Interviewer: What surface does this binder cover?

Designer: A largely hydrophobic patch of helix, strand and loop near the C-terminus of a type 11 methyltransferase from Thermotogae. The 70-residue minibinder lays two helices across it. All structures and binding effects here are predicted, not measured.

Interviewer: The target sequence is: MLFIIVVIEVFREFDDSVFEGLSFDYSSKDARINHATVLLAWYCVLPKATKRVLELGTGSGAISIYLARKYDVEITAIDVDEELIEIAHKNARVNNVTDKVKFMQLSSAMAVEKFSAGSFDVVVSNPPHFAHEGIESPSQRRNSSRRLTIEGIKEFAQATGRLLKSRGAFFFILHPRDLTRWLSAFEMNNLGVHRLRFVFGTANKQSQLVLVKGRKNSTSEVVVEPPIILRKGRS

The starting binder is: SSDLEKLKHKIIVLINDHIYELKEHLEDLDHKLKEAEKKGDKKKAKEVREEMKDVANLIAGLFEMKRGLQ

The two are predicted to dock like this:
């Protein structure tokens, strides 16, 4: 007979207001903030002692700018796309965080050569989803420079594993079709997965994402958190 | 590797726990729907049917996540 010890573990409900009070340049379609960006910003609760944060694939800088306003941290945020980095600089200026966030045009592979191993307390990433070879829409082809291959997944995981301090935290938002590949890449780089949270769109959208939290040099003692439906909070 | 396969299995077991809880919730909602229909409370019945649809979509989505882990 199973008895219930009433220990209510309260999981945070999604709050899509994280970017309120911030201003972003939406003049480029590629610079627009999407649900994945909002979800990751909301999900990324920095440990109290965090000093240095690295963002991989920062895009227009929204997550880094949010974190710089919310926390007393120094952020390095990288992307390969020069146009997006220029927009990120503008966004940082408009939001008065240029003294806290350094945006750099840099690949994750080159970041490993540029920064000392173990020099970041936290790594955050909303990476491009894995491109499925041979099946692309015109909009997907336009975004192909931002798309990850299998080698790109390995590159992001390797940079995370190399640049995080021991027991440093990482926060990713991933496409579910790539989840197995990401779990393999995290394991190969001593990145223990601790939390997974699945996200589903409305019944007629079928958008699906997975939020991941973990730590370097830890076992993957995973908890699967209650799923999120994007319509449950305020739009 | 066997460590990855163990992790995937653990994730699948935890997803099944959520599916079980959602199925229990769906049964509770079915009971509430029948009570609202018996009382002629059309507004409540509509609200419960919408929640049942959301719960069913979550269950289906979690099954798809399990299939992607195989």
């Amino acid at each position: 007979m199973l008895f219930i010890i009433v220990v209510i573990e309260v999981f945070r409900e999604f709050d899509d207001s994280v970017f309120e009070g911030l201003s972003f340049d939406y003049s480029s379609k590629d610079a627009r903030i999407n649900h994945a960006t909002v979800l990751l910003a909301w999900y990324c609760v920095l440990p109290k002692a965090t000093k240095r944060v690295l963002e991989l694939g920062t895009g227009s800088g929204a997550i880094s700018i949010y974190l710089a306003r919310k926390y007393d941290v120094e952020i390095t945020a990288i992307d390969v796309d020069e146009e997006l980095i220029e927009i990120a600089h503008k966004n940082a200026r408009v939001n008065n965080v240029t003294d806290k966030v350094k945006f750099m045009q840099l690949s994750s592979a080159m970041a490993v050569e540029k920064f000392s191993a173990g020099s970041f307390d936290v790594v955050v990433s909303n990476p491009p989803h894995f491109a499925h070879e041979g099946i692309e829409s015109p909009s997907q082809r336009r975004n192909s420079s931002r798309r990850l291959t299998i080698e790109g997944i390995k590159e992001f995981a390797q940079a995370t594993g190399r640049l995080l301090k021991s027991r440093g935290a990482f926060f990713f938002i991933l496409h579910p079709r790539d989840l197995t590949r990401w779990l393999s890449a995290f394991e190969m780089n001593n990145l223990g997965v601790h939390r997974l949270r699945f996200v589903f769109g409305t019944a007629n959208k079928q958008s699906q994402l997975v939020l991941v939290k973990g730590r370097k040099n830890s076992t993957s003692e995973v908890v699967v958190e209650p799923p999120i439906i994007l319509r449950k909070g305020r739009s | 590797s066997s460590d990855l396969e163990k992790l995937k299995h653990k994730i699948i077991v935890l997803i099944n726990d959520h599916i079980y809880e959602l199925k229990e919730h769906l049964e509770d909602l079915d009971h509430k729907l029948k009570e609202a229909e018996k009382k002629g409370d059309k507004k409540k019945a509509k609200e419960v049917r919408e929640e049942m649809k959301d719960v069913a979509n979550l269950i289906a989505g979690l099954f798809e996540m399990k299939r992607g882990l195989q």

Each round alters the best binder so far, the template. What comes of alanine in place of Leu4 with arginine in place of His18?

Designer: Both sit in the first helix. Leu4 rests against target Leu183 and Ser184, while His18 hydrogen-bonds to the backbone of target Val224 and touches Pro226. The pair ranks far worse, with no reliable bound structure. Neither replacement can be blamed alone.

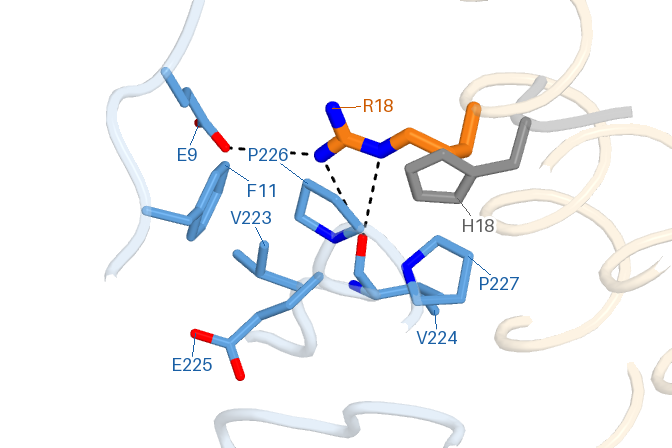
Arginine (orange) in place of His18 (gray), with target residues in blue, including Val224 and Pro226. Throughout, dashed lines are the polar contacts of just the one model drawn; some don't hold up in repeat predictions, and the text doesn't count them.

Interviewer: And phenylalanine in place of Ile15, with asparagine in place of Leu69?

Designer: Ile15, in the first helix, meets target Phe198; Leu69, ending the second, meets target Leu179. Computed binding goes down sharply, and the binder's placement is uncertain. Crowding at 15 or lost hydrophobic contact at 69 could be responsible.

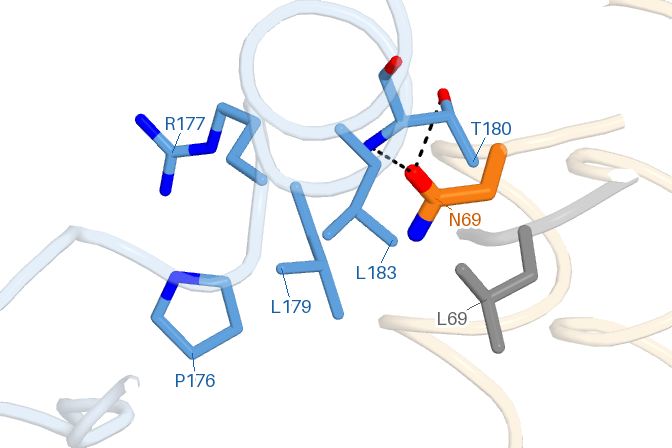
Asparagine in place of Leu69, near target Leu179 and Thr180.

Interviewer: What about glycine in place of His18, alone?

Designer: That removes the ring lying against target Val224 and Pro226. It is a large predicted loss, leaving no dependable complex. The histidine's contacts probably matter, though glycine may also loosen the helix.

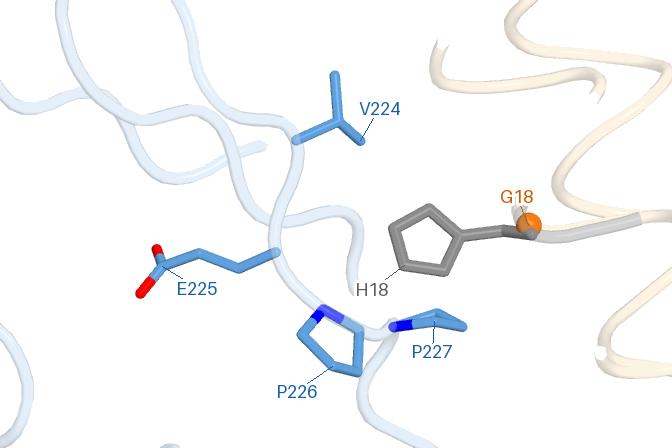
Glycine in place of His18, overlaid on the template's pose beside target Val224 and Pro226.

Interviewer: Methionine in place of Ile15, and tyrosine in place of His18?

Designer: The original residues touch target Phe198 and the Val224 loop, respectively. This is a much poorer predicted binder. No trustworthy structure emerges, and the two effects cannot be separated.

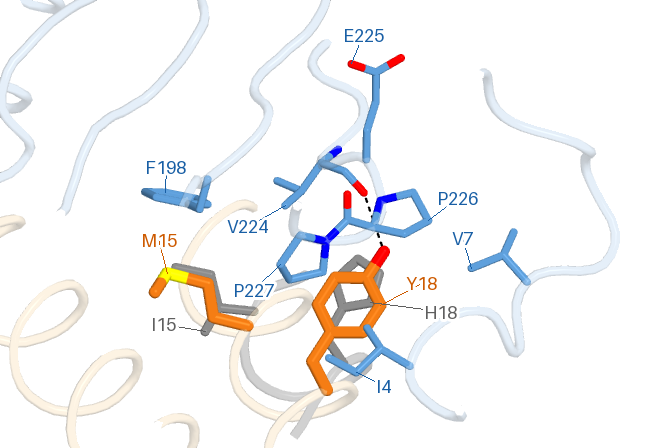
Tyrosine in place of His18 and methionine in place of Ile15, with target Phe198, Val224 and Pro226.

Interviewer: How does valine in place of Leu62 fare?

Designer: Leu62 reaches from the second helix to target Phe200. Predicted affinity decreases steeply, with no convincing binding arrangement. Valine is still hydrophobic, but may be too short to cover that ring, and it suits helices less well.

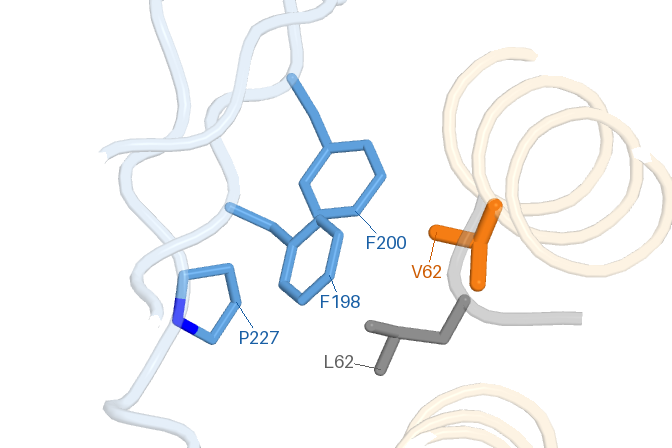
Valine in place of Leu62, with target Phe198, Phe200 and Pro227.

Interviewer: Take asparagine in place of Leu4 with phenylalanine in place of Met65.

Designer: Leu4 covers target Leu183 and Ser184. Met65, in the second helix, lies among target Pro176, Phe198, Phe200 and Gln208. The variant ranks far worse and cannot be placed reliably. Polarity at 4 and a rigid ring at 65 are both plausible causes.

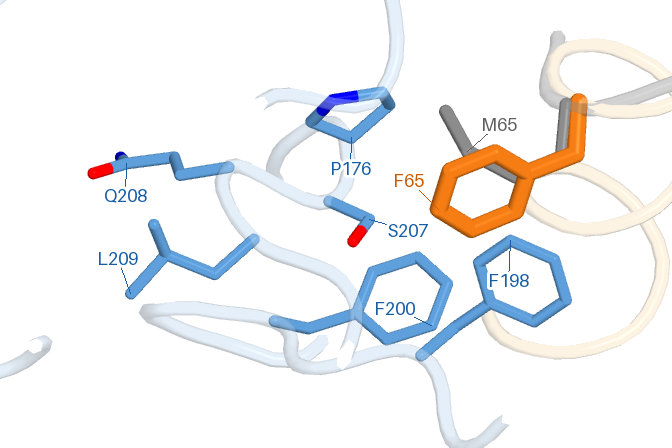
Phenylalanine in place of Met65, among target Pro176, Phe198, Phe200 and Gln208.

Interviewer: What about tryptophan in place of His18?

Designer: The histidine supplies that hydrogen bond to the target's Val224 backbone. Computed binding goes down a long way, again without a credible complex. Since both glycine and tryptophan lose on their own, the site seems to favor histidine's particular size and bonding geometry.

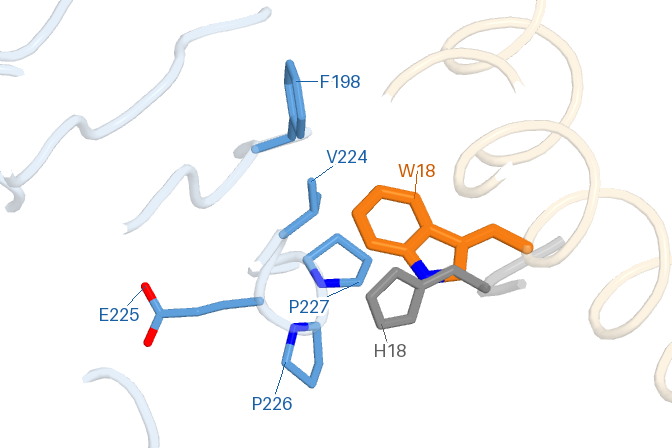
Tryptophan in place of His18, near target Phe198, Val224 and Pro226.

Interviewer: And isoleucine in place of Met65?

Designer: Methionine touches target Pro176, Phe198, Phe200 and Gln208. The result is a large predicted gain, and it becomes the template. Isoleucine keeps the proline and both aromatic rings but leaves Gln208, while binder Lys10 gains a salt bridge to target Glu221. A compact, less flexible side chain may fit this hydrophobic spot at a lower cost in motion.

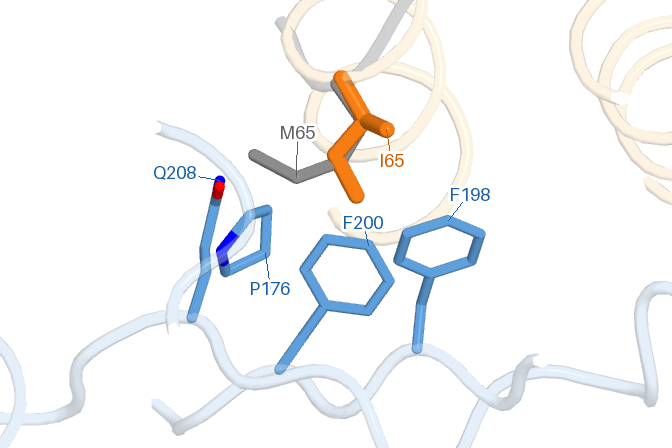
Isoleucine in place of Met65, with target Pro176, Phe198, Phe200 and Gln208.

Interviewer: What does valine in place of Leu14 do?

Designer: Leu14, in the first helix, lies along target Val222, Val223 and Val224. Against the new template, predicted affinity decreases greatly. Valine reaches only Val224, and binder His18 loses its packing against target Val224 and Pro226, although binder Ile11 picks up Val224. Position 14 apparently needs enough length to span this loop.

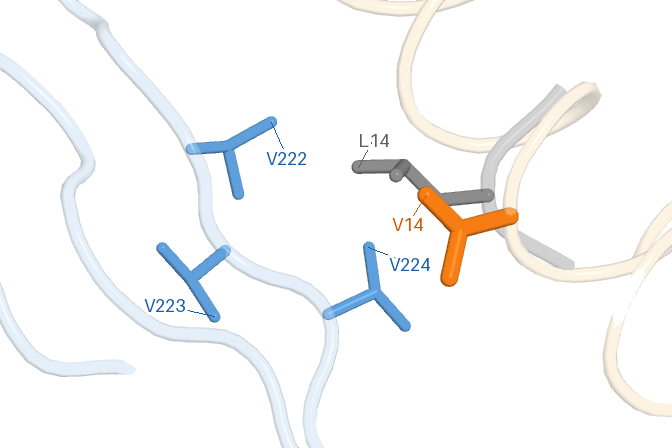
Valine in place of Leu14, beside target Val222, Val223 and Val224.

Interviewer: Valine in place of Leu4, together with alanine in place of Gly68?

Designer: Leu4 sits on target Leu183 and Ser184, and Gly68, late in the second helix, grazes target Thr180. Computed binding is about unchanged, so the template stays. Valine keeps leucine's partners and adds target Glu187, while alanine still only brushes Thr180. Binder Glu64 gains a hydrogen bond to target Gln208, but the Lys10 salt bridge goes. A smaller hydrophobic residue seems tolerable at 4, at least in this pairing.

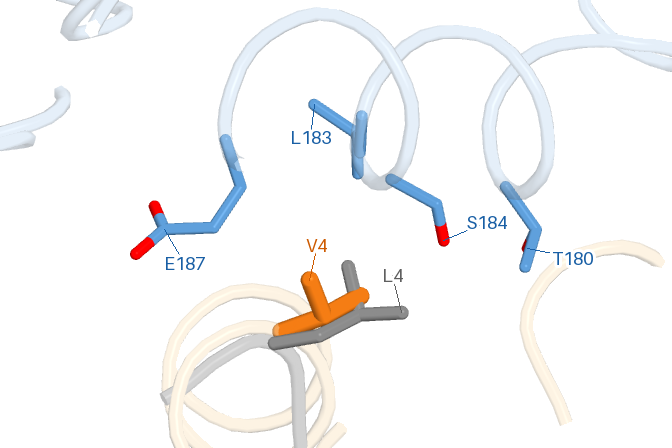
Valine in place of Leu4, near target Leu183, Ser184 and Glu187.

Interviewer: How about glycine in place of Asp3 and glutamine in place of Leu14?

Designer: Asp3, early in the first helix, holds its negative charge near target Glu187, and Leu14 lines the target's Val222 to Val224 stretch. This is a better predicted binder and becomes the template. Glutamine hydrogen-bonds to the backbone of Val222 and Val224 while resting against Val223 and Val224. Binder Ile11 gains target Val224, binder Glu64 bonds to target Gln208, and binder Lys10 leaves Val222. Glutamine may combine reach with polar partners for the loop's backbone, and glycine probably relieves repulsion, but this round cannot divide the credit.

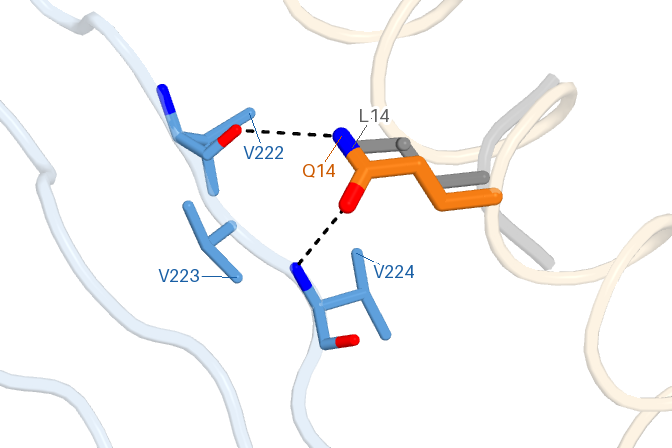
Glutamine in place of Leu14, beside target Val222, Val223 and Val224.

Interviewer: What happens with proline in place of Ile15?

Designer: Ile15 leans on target Phe198. The predicted loss is large, and no reliable complex remains. Proline lacks the backbone hydrogen that a helix uses for bonding, so it probably distorts this central stretch.

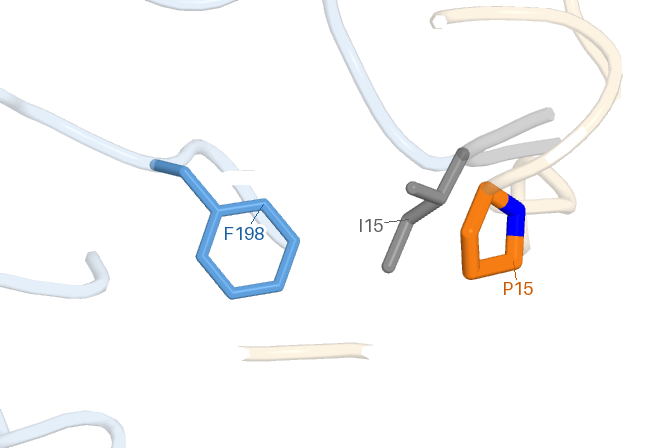
Proline in place of Ile15, overlaid on the template's pose beside target Phe198.

Interviewer: And glutamate in place of Asn16?

Designer: Asn16, in the first helix, has no lasting contact with the target. The variant ranks about level and is not kept. Glutamate finds no steady partner either, which probably explains the result. Binder Ile11 and Glu21 newly touch target Leu183 and Ile4, respectively, without evident benefit.

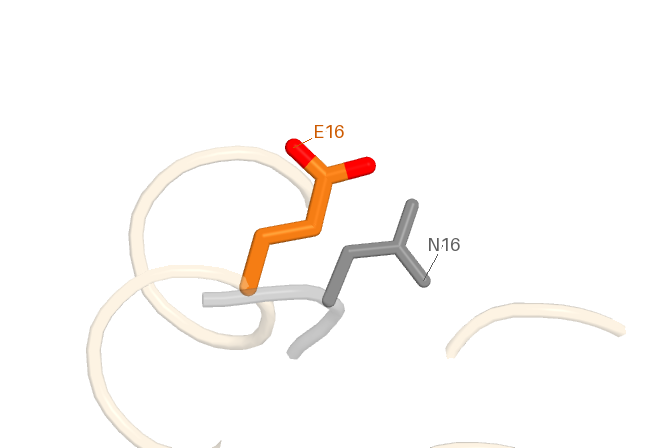
Glutamate in place of Asn16, with no target residue close enough to draw.

Interviewer: Glutamate in place of Ile11?

Designer: Ile11 nestles among target Leu196, Val222 and Val224. This makes a far poorer predicted binder with no well-defined position on the target. Burying a charge among hydrophobic side chains is the likely cost.

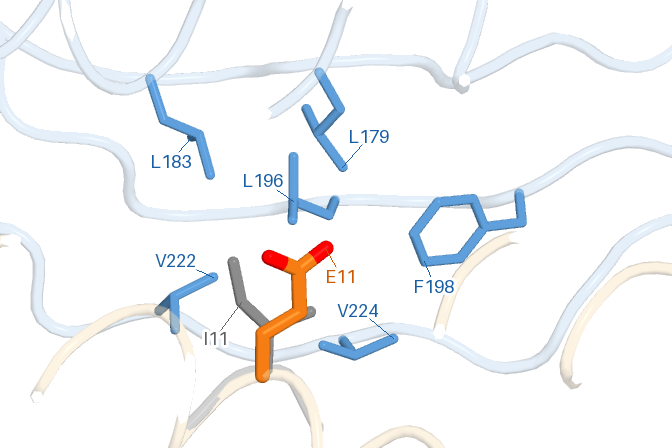
Glutamate in place of Ile11, overlaid on the template's pose near target Leu196, Val222 and Val224.

Interviewer: What about proline in place of Leu7?

Designer: Leu7, in the first helix, contacts target Leu183, Ser220 and Val222. Computed binding goes down. Proline holds no steady contact with the target, so lost packing, perhaps with a disturbed helix, may account for it.

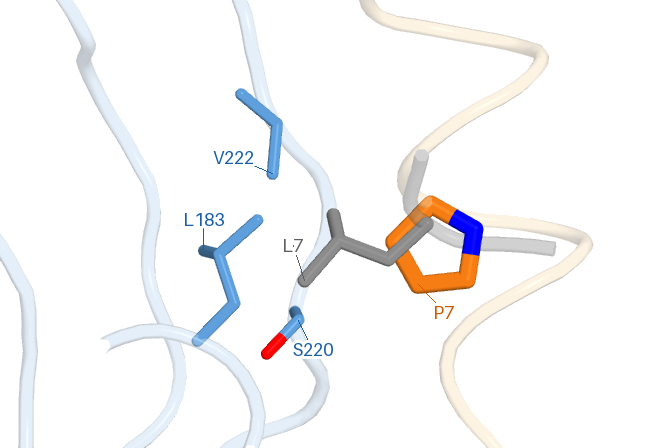
Proline in place of Leu7, with target Leu183, Ser220 and Val222.

Interviewer: And alanine in place of Leu58?

Designer: Leu58, in the second helix, touches target Phe200, Pro227 and Ile229. Predicted affinity increases, making this the template. Alanine keeps Phe200 and Ile229 but gives up Pro227. Binder Glu51 now meets target Arg231, binder Asp54 hydrogen-bonds to the backbone of target Ala203, and binder Ile11 reaches target Leu183. The smaller side chain may let the helix settle closer.

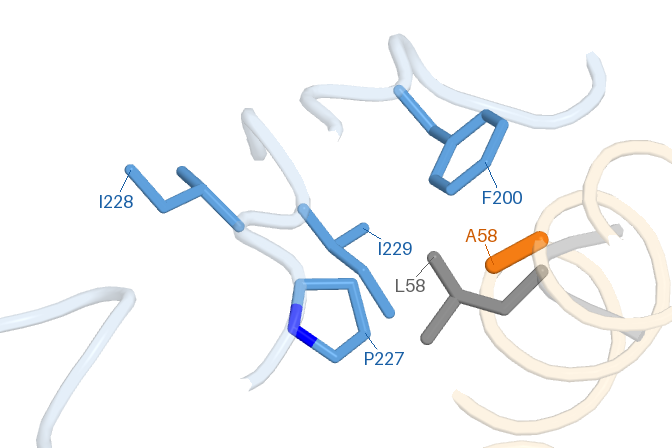
Alanine in place of Leu58, near target Phe200, Pro227 and Ile229.

Interviewer: Which design ranks best overall?

Designer: That one, carrying glycine in place of Asp3, glutamine in place of Leu14, alanine in place of Leu58 and isoleucine in place of Met65. It ranks far better than the start, and its interface is predicted with confidence.

Its sequence is: SSGLEKLKHKIIVQINDHIYELKEHLEDLDHKLKEAEKKGDKKKAKEVREEMKDVANAIAGLFEIKRGLQ

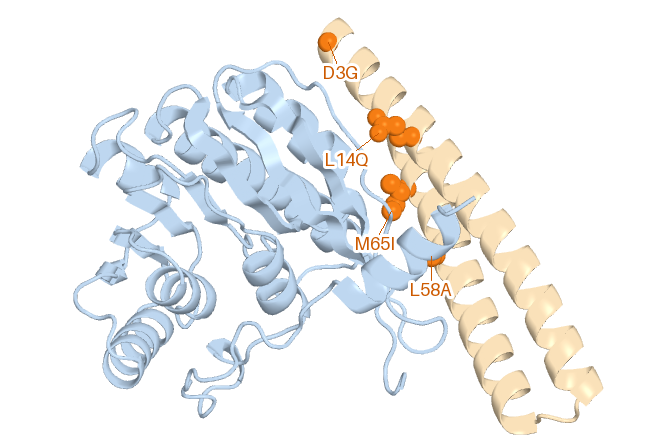
The final complex, with the target pale blue, the binder pale orange and side chains that differ from the start as orange spheres.

Interviewer: So what does this target want from a binder?

Designer: On the first helix, the predictions favor hydrophobic residues at 4, 7, 11 and 15, covering target Leu183, Leu196, Phe198 and Val222. They also favor His18 and Gln14 bonding to the target backbone around Val224, though the support for Gln14 is shared with removing the acid at 3.

On the second helix, they favor a small alanine at 58, leucine at 62 and isoleucine at 65 around target Phe200. Binder Leu69 covers target Leu179 at one end, and binder Asp54 pairs with target Arg231 at the other.

They argue against proline in the first helix, a negative charge at 11, shortening 14 or 62 to valine, and giving up His18.